Mutations in a nanobody against a Cereibacter chemotaxis protein

The target was a chemotaxis protein from Cereibacter, possibly a single domain of it.

Target sequence: MSGPQTTPLRVVLERLAVQLDRLAAMSGEIEEAVGHDIAAAGGRLGGGEILQSLDDLVQSLAGLTAYVGRLGQDMGMEPMVNIHDAVAAVRQRSLATALAGQECERVESGSADFF

Starting nanobody, numbered sequentially like the target: QVQLQESGGGLVQAGGSLRLSCAVSGSGFDIIEMDWYRQAPGKQRELVASLLIGDVTKYADSVKGRFTITRDNAKNTVYLQMNSLKPEDTAVYYCHAKGIPEYGDDEYYHYWGQGTQVTVSS

Predicted complex (target, then binder):
Amino acid sequence: MSGPQTTPLRVVLERLAVQLDRLAAMSGEIEEAVGHDIAAAGGRLGGGEILQSLDDLVQSLAGLTAYVGRLGQDMGMEPMVNIHDAVAAVRQRSLATALAGQECERVESGSADFF
Amino acid sequence: QVQLQESGGGLVQAGGSLRLSCAVSGSGFDIIEMDWYRQAPGKQRELVASLLIGDVTKYADSVKGRFTITRDNAKNTVYLQMNSLKPEDTAVYYCHAKGIPEYGDDEYYHYWGQGTQVTVSS
């Protein structure tokens, strides 16, 4: 019935993909905001390299999301893994809780997340 | 709980186009897959298109190249763009979501919309 901290690897990968997708969306919002600031300053901030780095970050996160999501989808067997030590290595508490599928402190506004 | 609301169905002539929408609301679940299914009278329900996490898409052979599944995260909405419609595309189209609870068990949960009718006349 209950096993200590064992989780199907498929679910582990799917939860990871959810977090990567959220990071990709967040980084895209940052890229857009920085792009507006540079345009508003008429290009005087010299942000071309920063925008290139942000674009690379956004695309890398999107690629990792697709890669991890595909791994979970293509899994033929459903091995169980102990995630205790992996979750403990994650310093950001909210991220650790999300990766573990554990209840975190209440979210002020809740809606079903799109990936 | 997750709720799905389809819209955009209707009557269209063969060769025409239609865009279905599926609005997603509710909380407590991470949605990992969104699908469109259809069911024609006297036939079994069939998968038409899937949008998996990471924007990985899959399509039934009968609709490849004509249908496109997309999402708009800002609107919490999934779309099915249907081009080059044929009379055999006539069916009730259902939006389906597969989710994992944000916390609790590791089970998949399945949510369905009410369906929207698409009728393609020759």
């Amino acid at each position: 019935m209950s096993g200590p901290q064992t989780t199907p690897l498929r679910v582990v990968l799917e939860r990871l993909a959810v977090q990567l997708d959220r990071l990709a969306a967040m980084s895209g919002e940052i890229e857009e905001a920085v792009g507006h600031d540079i345009a508003a300053a008429g290009g005087r901030l010299g942000g071309g390299e920063i925008l290139q780095s942000l674009d690379d970050l956004v695309q890398s996160l999107a690629g990792l999301t697709a890669y991890v999501g595909r791994l979970g989808q293509d899994m033929g067997m459903e091995p169980m893994v102990n995630i205790h030590d992996a979750v403990a290595a994650v310093r950001q508490r909210s991220l650790a809780t999300a990766l573990a599928g554990q209840e975190c402190e209440r979210v002020e506004s809740g809606s079903a997340d799109f990936f | 709980q997750v709720q799905l609301q389809e819209s955009g169905g209707g009557l269209v002539q063969a060769g025409g186009s239609l865009r279905l929408s599926c609005a997603v609301s509710g909380s407590g679940f991470d949605i990992i897959e969104m699908d469109w299914y259809r069911q024609a009278p006297g036939k079994q329900r069939e998968l038409v298109a899937s949008l998996l996490i990471g924007d990985v898409t899959k399509y039934a052979d009968s609709v490849k190249g004509r249908f496109t599944i997309t999402r708009d995260n800002a609107k919490n909405t999934v779309y099915l763009q249907m081009n080059s419609l044929k009379p055999e595309d006539t069916a009730v189209y259902y939006c389906h979501a597969k989710g994992i609870p944000e916390y609790g068990d590791d089970e998949y949960y399945h949510y369905w919309g009410q369906g929207t009718q698409v009728t393609v006349s020759s």

Every structure and binding outcome here came from computation, not from experiment.

The first mutant combined p.Ile31Arg in CDR1 with p.Ile100Tyr in CDR3. Ile31 had made a backbone hydrogen bond with target Phe115, and Ile100 had rested against target Val11 and Glu14. Predicted affinity was far lower than for the starting nanobody, which remained the working design. No reliable complex emerged. Either larger side chain may have crowded the interface.

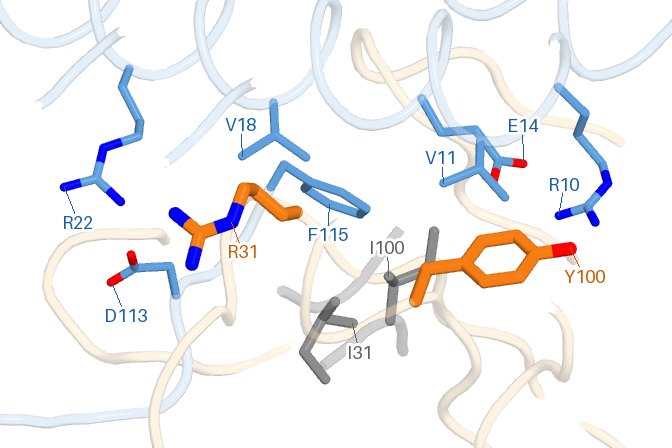
The p.Ile31Arg and p.Ile100Tyr mutations overlaid on the earlier pose near target Val11, Glu14 and Phe115, with old side chains gray, new ones orange and target residues blue. Each close-up shows one of several predicted models, with close polar atoms joined by dashes; the description keeps to bonds found in a majority of the models.

Next came p.Gly54Ala in CDR2 and p.Tyr103Phe in CDR3. Gly54 had grazed target Thr65 and Ala66, while Tyr103 had lain against target Gln102 and Glu103. The pair was a setback for predicted binding and was dropped. The mutant could not be placed with confidence, leaving no contacts to explain why.

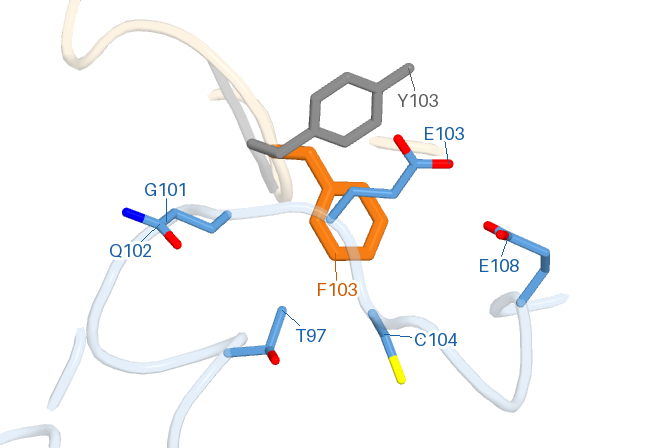
The p.Tyr103Phe mutation near target Gln102 and Glu103.

The mutations p.Glu33Gly and p.Leu52Gln replaced a CDR1 residue that brushed target Phe115 and a CDR2 residue that leaned on target Gln73. Here predicted binding fell, and neither was kept. The complex was too uncertain to interpret, though glycine could have loosened CDR1 and glutamine offered less nonpolar surface than leucine.

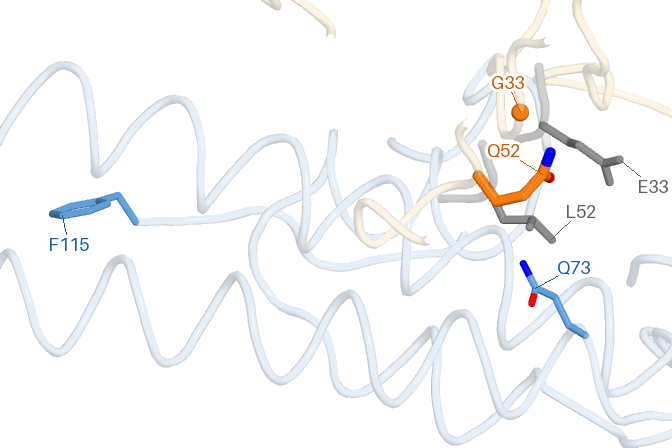
The p.Leu52Gln and p.Glu33Gly mutations with target Gln73 and Phe115.

Another mutant paired p.Leu51Phe, at a CDR2 contact with target Phe115, with p.Tyr103Phe, beside target Gln102 and Glu103. It likely ranked alongside the working design as a binder and was not adopted. Phe51 found no lasting partner, while Phe103 kept the tyrosine's neighbors and added target Thr97. The hydroxyl thus looked dispensable, casting suspicion on p.Gly54Ala in the earlier pair.

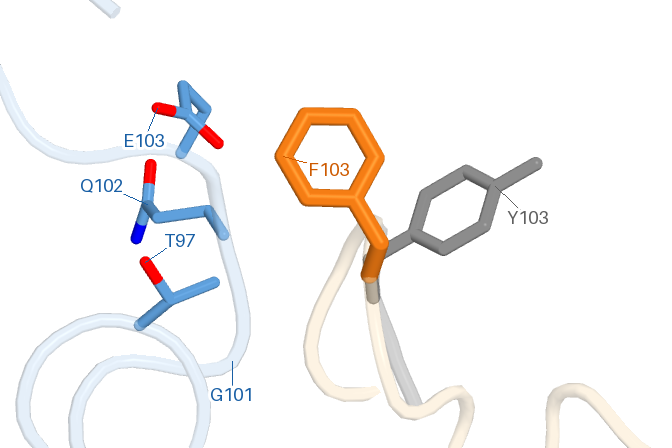
The p.Tyr103Phe mutation with target Thr97, Gln102 and Glu103.

On its own, p.Leu52Tyr put an aromatic ring where leucine had met target Gln73. The change seemed to help predicted binding greatly, and this became the working design. Tyr52 lay against target Gly69 and Gln73 and hydrogen-bonded to target Glu14. The binder also repositioned, and its Glu102 formed a salt bridge with target Arg22. The ring probably suited the open helix surface at the glycine, while its hydroxyl reached an acid that leucine could not bond with.

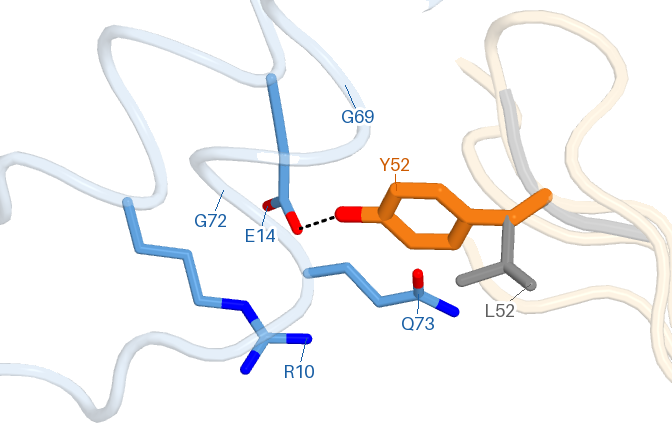
The p.Leu52Tyr mutation among target Glu14, Gly69 and Gln73.

In CDR3, p.Tyr103Glu was combined with p.Asp106Asn. Tyr103 now touched target Thr97 and Gln102, and Asp106 touched target Pro8 and Val11 and formed a salt bridge with target Arg15. This variant had higher predicted affinity, and both mutations were carried forward. Asn106 retained target Val11 and hydrogen-bonded to Arg15. Binder Glu103 kept target Thr97 but sat near the like charge of target Glu103. These contacts did not explain the gain, although a neutral amide apparently sufficed at 106.

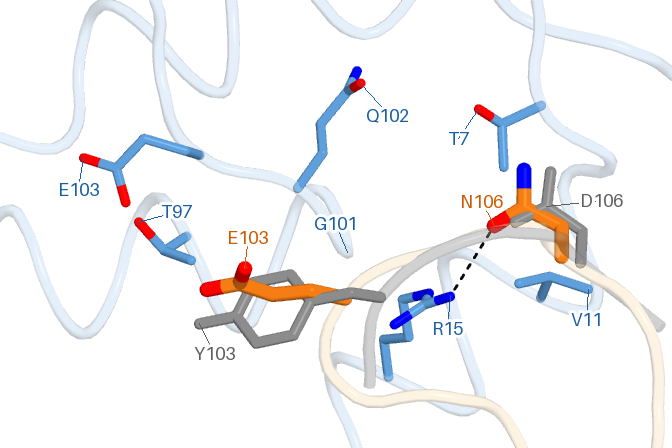
The p.Asp106Asn and p.Tyr103Glu mutations near target Val11, Arg15, Thr97 and Glu103.

The next mutant carried p.Val56Asn in CDR2 with p.Glu102Tyr and p.His110Asp in CDR3. Val56 had rested on target Arg70, Glu102 had only skimmed target Arg15, Thr97, Gly101 and Gln102, and His110 had no stable contact. The set improved predicted binding and entered the working design. Asn56 hydrogen-bonded to target Arg70 and Gln73, Tyr102 lay along target Gly101 to Glu103, and Asp110 stayed uninvolved. Binder Asp30 gained a salt bridge to target Arg15, while binder Glu103 escaped its charge conflict and took over Gly104's backbone bond to target Gly101. The amide and ring plausibly suited their polar and loop surfaces, but neither was tested alone.

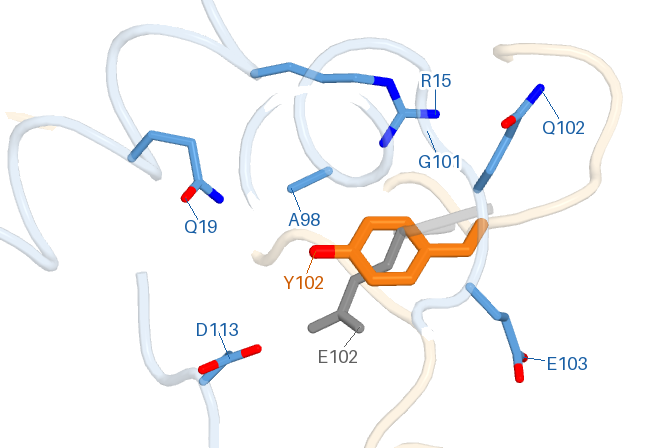
The p.Glu102Tyr mutation near target Gly101, Gln102 and Glu103, with the old binder overlaid on the new pose.

The pair p.Gly54Ile and p.Asn106Arg altered the glycine near target Thr65 and Ala66 and the asparagine against target Val11 and Arg15. Here predicted binding dropped sharply, and both were discarded. No dependable pose was found. Isoleucine may have been too bulky for the CDR2 turn, and arginine may have been repelled by target Arg15.

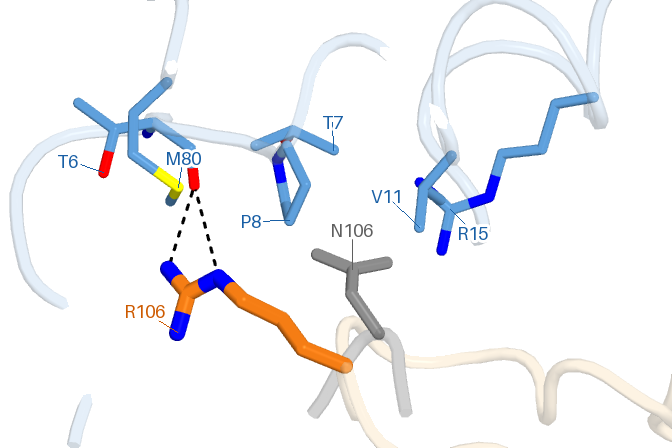
The p.Asn106Arg mutation near target Pro8, Val11 and Arg15.

Then p.Ile53Leu, p.Gly54Arg and p.Asn106Ser were combined. Ile53 had nestled against target Ala17, Val18 and Asp21, Gly54 had brushed target Thr65 and Ala66, and Asn106 had bonded to target Arg15. The mutant was expected to rank far below the working design and was set aside. The binder moved, with Leu53 meeting target Ala17 and Gly69 and Arg54 forming a salt bridge with target Asp21. Ser106 touched only target Val11, and binder Asp30 and Ile100 also lost Arg15. The new bridge apparently could not repay that disruption.

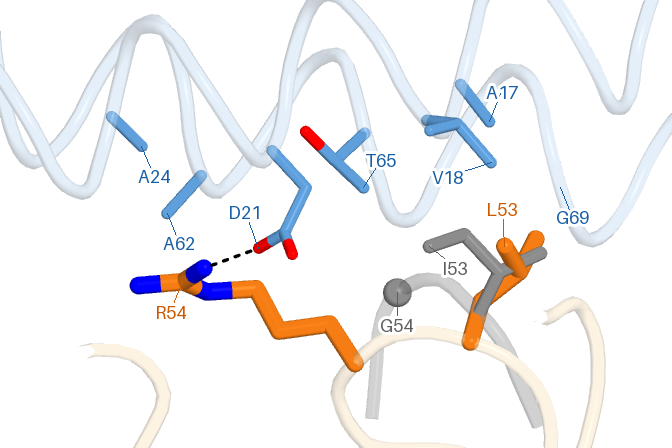
The p.Ile53Leu and p.Gly54Arg mutations near target Ala17, Val18, Asp21 and Ala62.

The single mutation p.Glu103Asp shortened a binder residue that lay against target Gln102 and Glu103 and bonded to the backbone of target Gly101 and Glu103. It seemed to do little to predicted binding, so glutamate stayed. Asp103 preserved those interactions, though its charge came close to target Glu103. Side-chain length probably mattered little because much of the attachment ran through backbone atoms.

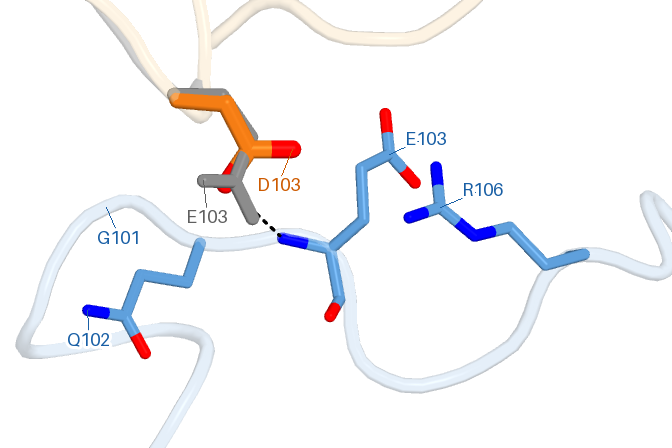
The p.Glu103Asp mutation beside target Gly101, Gln102 and Glu103.

The mutations p.Asp30Asn, p.Pro101Val and p.Asn106Thr all involved binder partners of target Arg15, held through a salt bridge, a backbone hydrogen bond and a hydrogen bond, respectively. Predicted affinity was much lower, and the working design stood. Asn30 kept its contact with target Val18 but bonded to target Arg22, Val101 merely grazed Arg15, and Thr106 turned up against target Met77. Dismantling the network around Arg15 was the likely cause, with no single mutation separable.

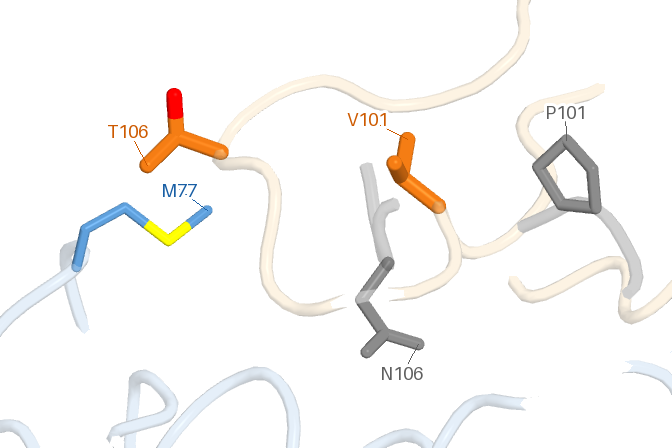
The p.Asn106Thr and p.Pro101Val mutations with target Met77, the old binder overlaid on the new pose.

Another mutant joined p.Gly26Lys in CDR1 with p.Ile53Leu and p.Glu103Arg. Gly26 had no consistent partner, Ile53 touched target Ala17, Val18 and Asp21, and binder Glu103 bonded to the target loop's backbone. Together they set predicted binding back and were not retained. Lys26 only brushed target Phe114, and Leu53 exchanged target Asp21 for Glu14. Arg103 formed a salt bridge with target Glu103 but lost the backbone bonds, while binder Asp30 lost its bridge to target Arg15. Those losses may have outweighed the charge pairing.

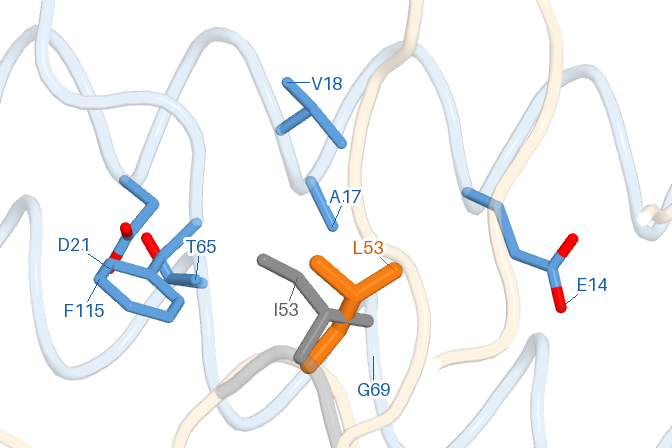
The p.Ile53Leu mutation among target Glu14, Ala17, Val18 and Asp21.

With p.Phe29Trp and p.Ile53Met, a CDR1 residue at the fringe of target Asp113 was changed along with the isoleucine on target Ala17, Val18 and Asp21. Here predicted binding fell steeply, and the pair was dropped. No trustworthy complex was obtained. Tryptophan could have distorted CDR1, or flexible methionine could have fitted the helix less well than compact, branched isoleucine.

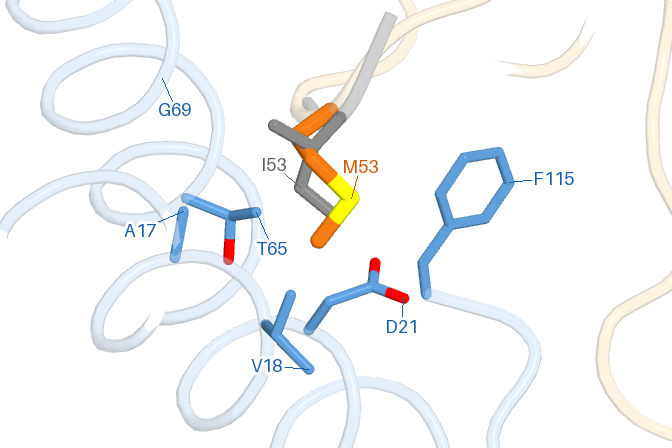
The p.Ile53Met mutation overlaid on the earlier pose near target Ala17, Val18 and Asp21.

Within CDR3, p.Lys98Tyr accompanied p.Tyr102Glu. Lys98 had made no persistent target contact, whereas Tyr102 had covered target Gly101 to Glu103. The mutant likely ranked far below the working design as a binder and was not kept. Its placement was unresolved. Restoring glutamate presumably sacrificed the ring's contacts, but Tyr98 might also have disturbed the base of the loop.

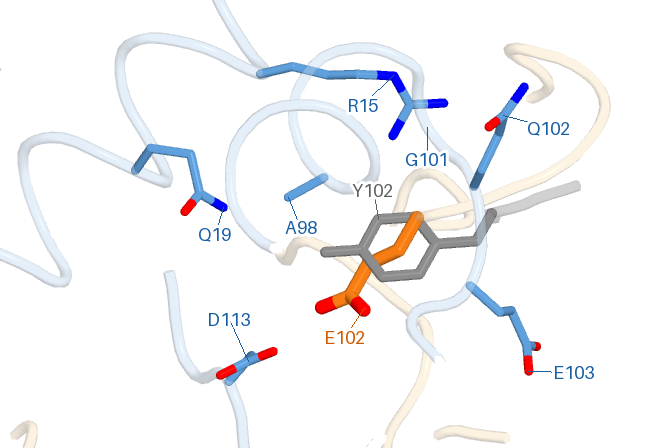
The p.Tyr102Glu mutation overlaid on the earlier pose near target Gly101, Gln102 and Glu103.

The single mutation p.Tyr108Ile replaced a CDR3 tyrosine that hydrogen-bonded to target Arg10 and Glu14 and rested against the latter. The change seemed to hurt predicted binding badly, so tyrosine stayed. Ile108 touched target Arg10 and Val11 but could form neither bond. Farther away, binder Asp30 lost target Arg15 and Asn56 lost target Arg70. The tyrosine probably helped set the position of the whole binder.

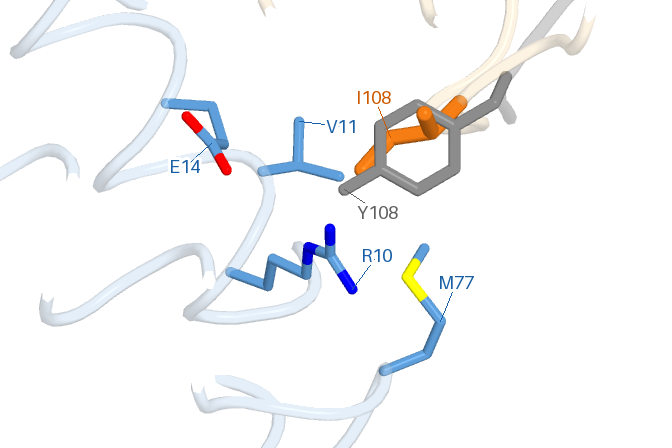
The p.Tyr108Ile mutation near target Arg10, Val11 and Glu14.

A further CDR3 mutant combined p.Tyr102Phe, p.Asn106Tyr and p.Tyr108His. Tyr102 had lain along target Gly101 to Glu103, Asn106 against target Val11 and Arg15, and Tyr108 against target Arg10 and Glu14. Predicted affinity was lower, and none was adopted. Phe102 lost target Gly101, while His108 retained the tyrosine's hydrogen bonds. Tyr106 spread across target Thr7, Pro8, Val11 and Met77 and bonded to the backbone of target Thr6. However, both it and Asp30 were detached from target Arg15, which may have cost more than the broader contact supplied.

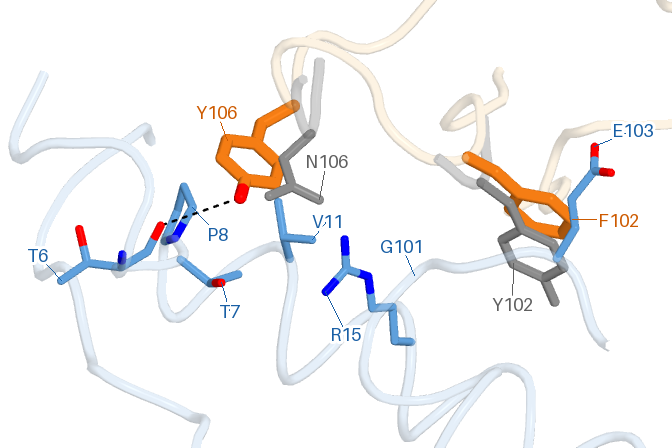
The p.Asn106Tyr and p.Tyr102Phe mutations near target Thr7, Pro8, Val11, Arg15 and Glu103.

The mutations p.Ile32Pro, p.Gly54Pro and p.Tyr108Asp changed a CDR1 contact with target Glu14, the glycine skirting target Thr65 and Ala66, and the tyrosine bonded to target Arg10 and Glu14. They were a setback for predicted binding and were discarded. Pro32 still touched target Glu14, and Pro54 settled against target Thr65 and Ala66. Asp108 lost the hydrogen bonds and brought a like charge near Glu14, a plausible cause, although the prolines may also have strained their loops.

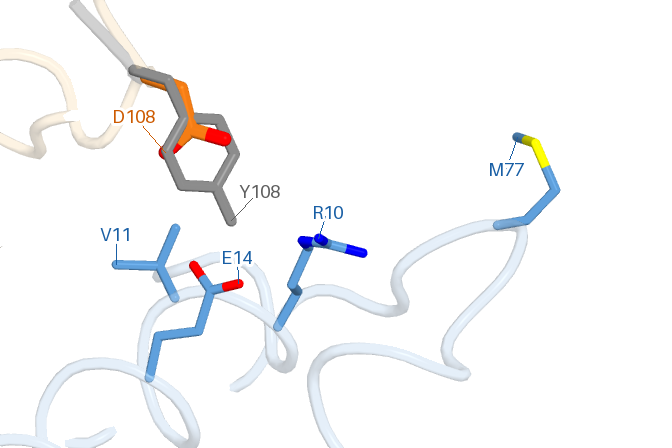
The p.Tyr108Asp mutation near target Arg10 and Glu14.

The pair p.Gly26Trp and p.Tyr108Gly enlarged a residue with no regular target contact and removed the side chain bonded to target Arg10 and Glu14. Here predicted binding dropped greatly, and the working design was unchanged. The binder took up a different position, with Trp26 against target Ser111 and Ala112 and Gly108 making no lasting contact. Binder Asp30 and Asn56 lost their bonds to target Arg15, Arg70 and Gln73. Losing the tyrosine was probably a major cause, given the result with isoleucine.

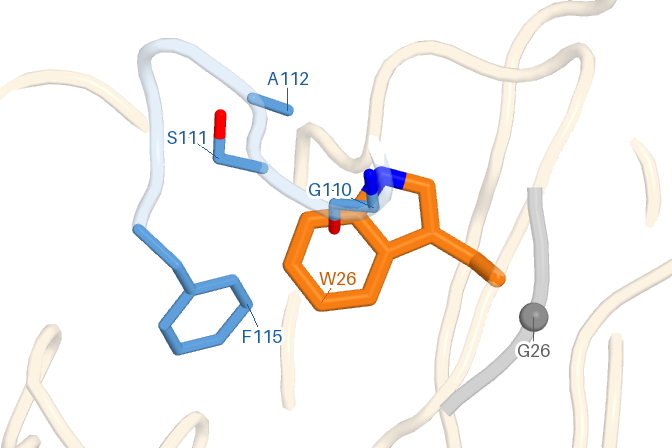
The p.Gly26Trp mutation near target Ser111 and Ala112, with the old binder overlaid on the new pose.

The best design overall carried p.Leu52Tyr, p.Val56Asn, p.Glu102Tyr, p.Tyr103Glu, p.Asp106Asn and p.His110Asp. It was predicted to bind far better than the starting nanobody, with a confidently modelled interface.

Final sequence: QVQLQESGGGLVQAGGSLRLSCAVSGSGFDIIEMDWYRQAPGKQRELVASLYIGDNTKYADSVKGRFTITRDNAKNTVYLQMNSLKPEDTAVYYCHAKGIPYEGDNEYYDYWGQGTQVTVSS

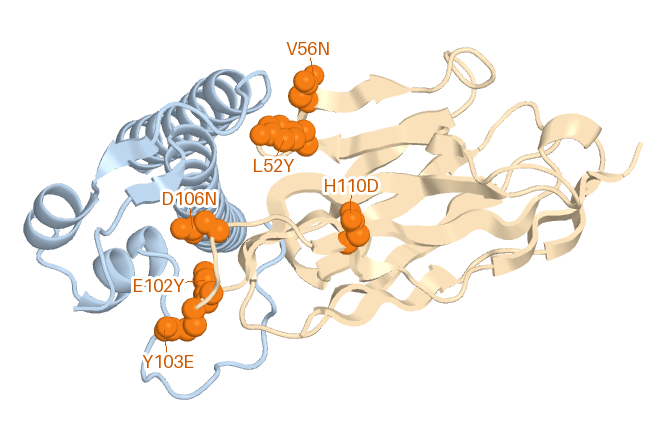
The whole final complex, with the target pale blue, the binder pale orange and side chains differing from the start as orange spheres.

The predictions most clearly favored tyrosines at binder positions 52 and 108, each supported by a single mutation. Both combined ring contact with a hydrogen bond to target Glu14, and Tyr108 also bonded to target Arg10. Around target Arg15, they favored an acid at 30, proline at 101 and an amide at 106, with Ile100 covering target Val11. They also favored isoleucine at 53 against target Ala17 and Val18, an amide at 56 for target Arg70 and Gln73, and a ring at 102 along the target loop, although these preferences came from combined mutations. Either acid served at 103. Binder Val24, Ile31 and Met34 against target Phe114 and Phe115, and framework Arg71 paired with target Asp21, completed the modelled interface but were never tested individually.

The predictions argued against aliphatic, acidic or absent side chains at 108. They also counseled keeping Gly54, since every mutant replacing it fared worse, though always alongside other mutations. New salt bridges or broader contacts were not favored when they came at the expense of the network around target Arg15.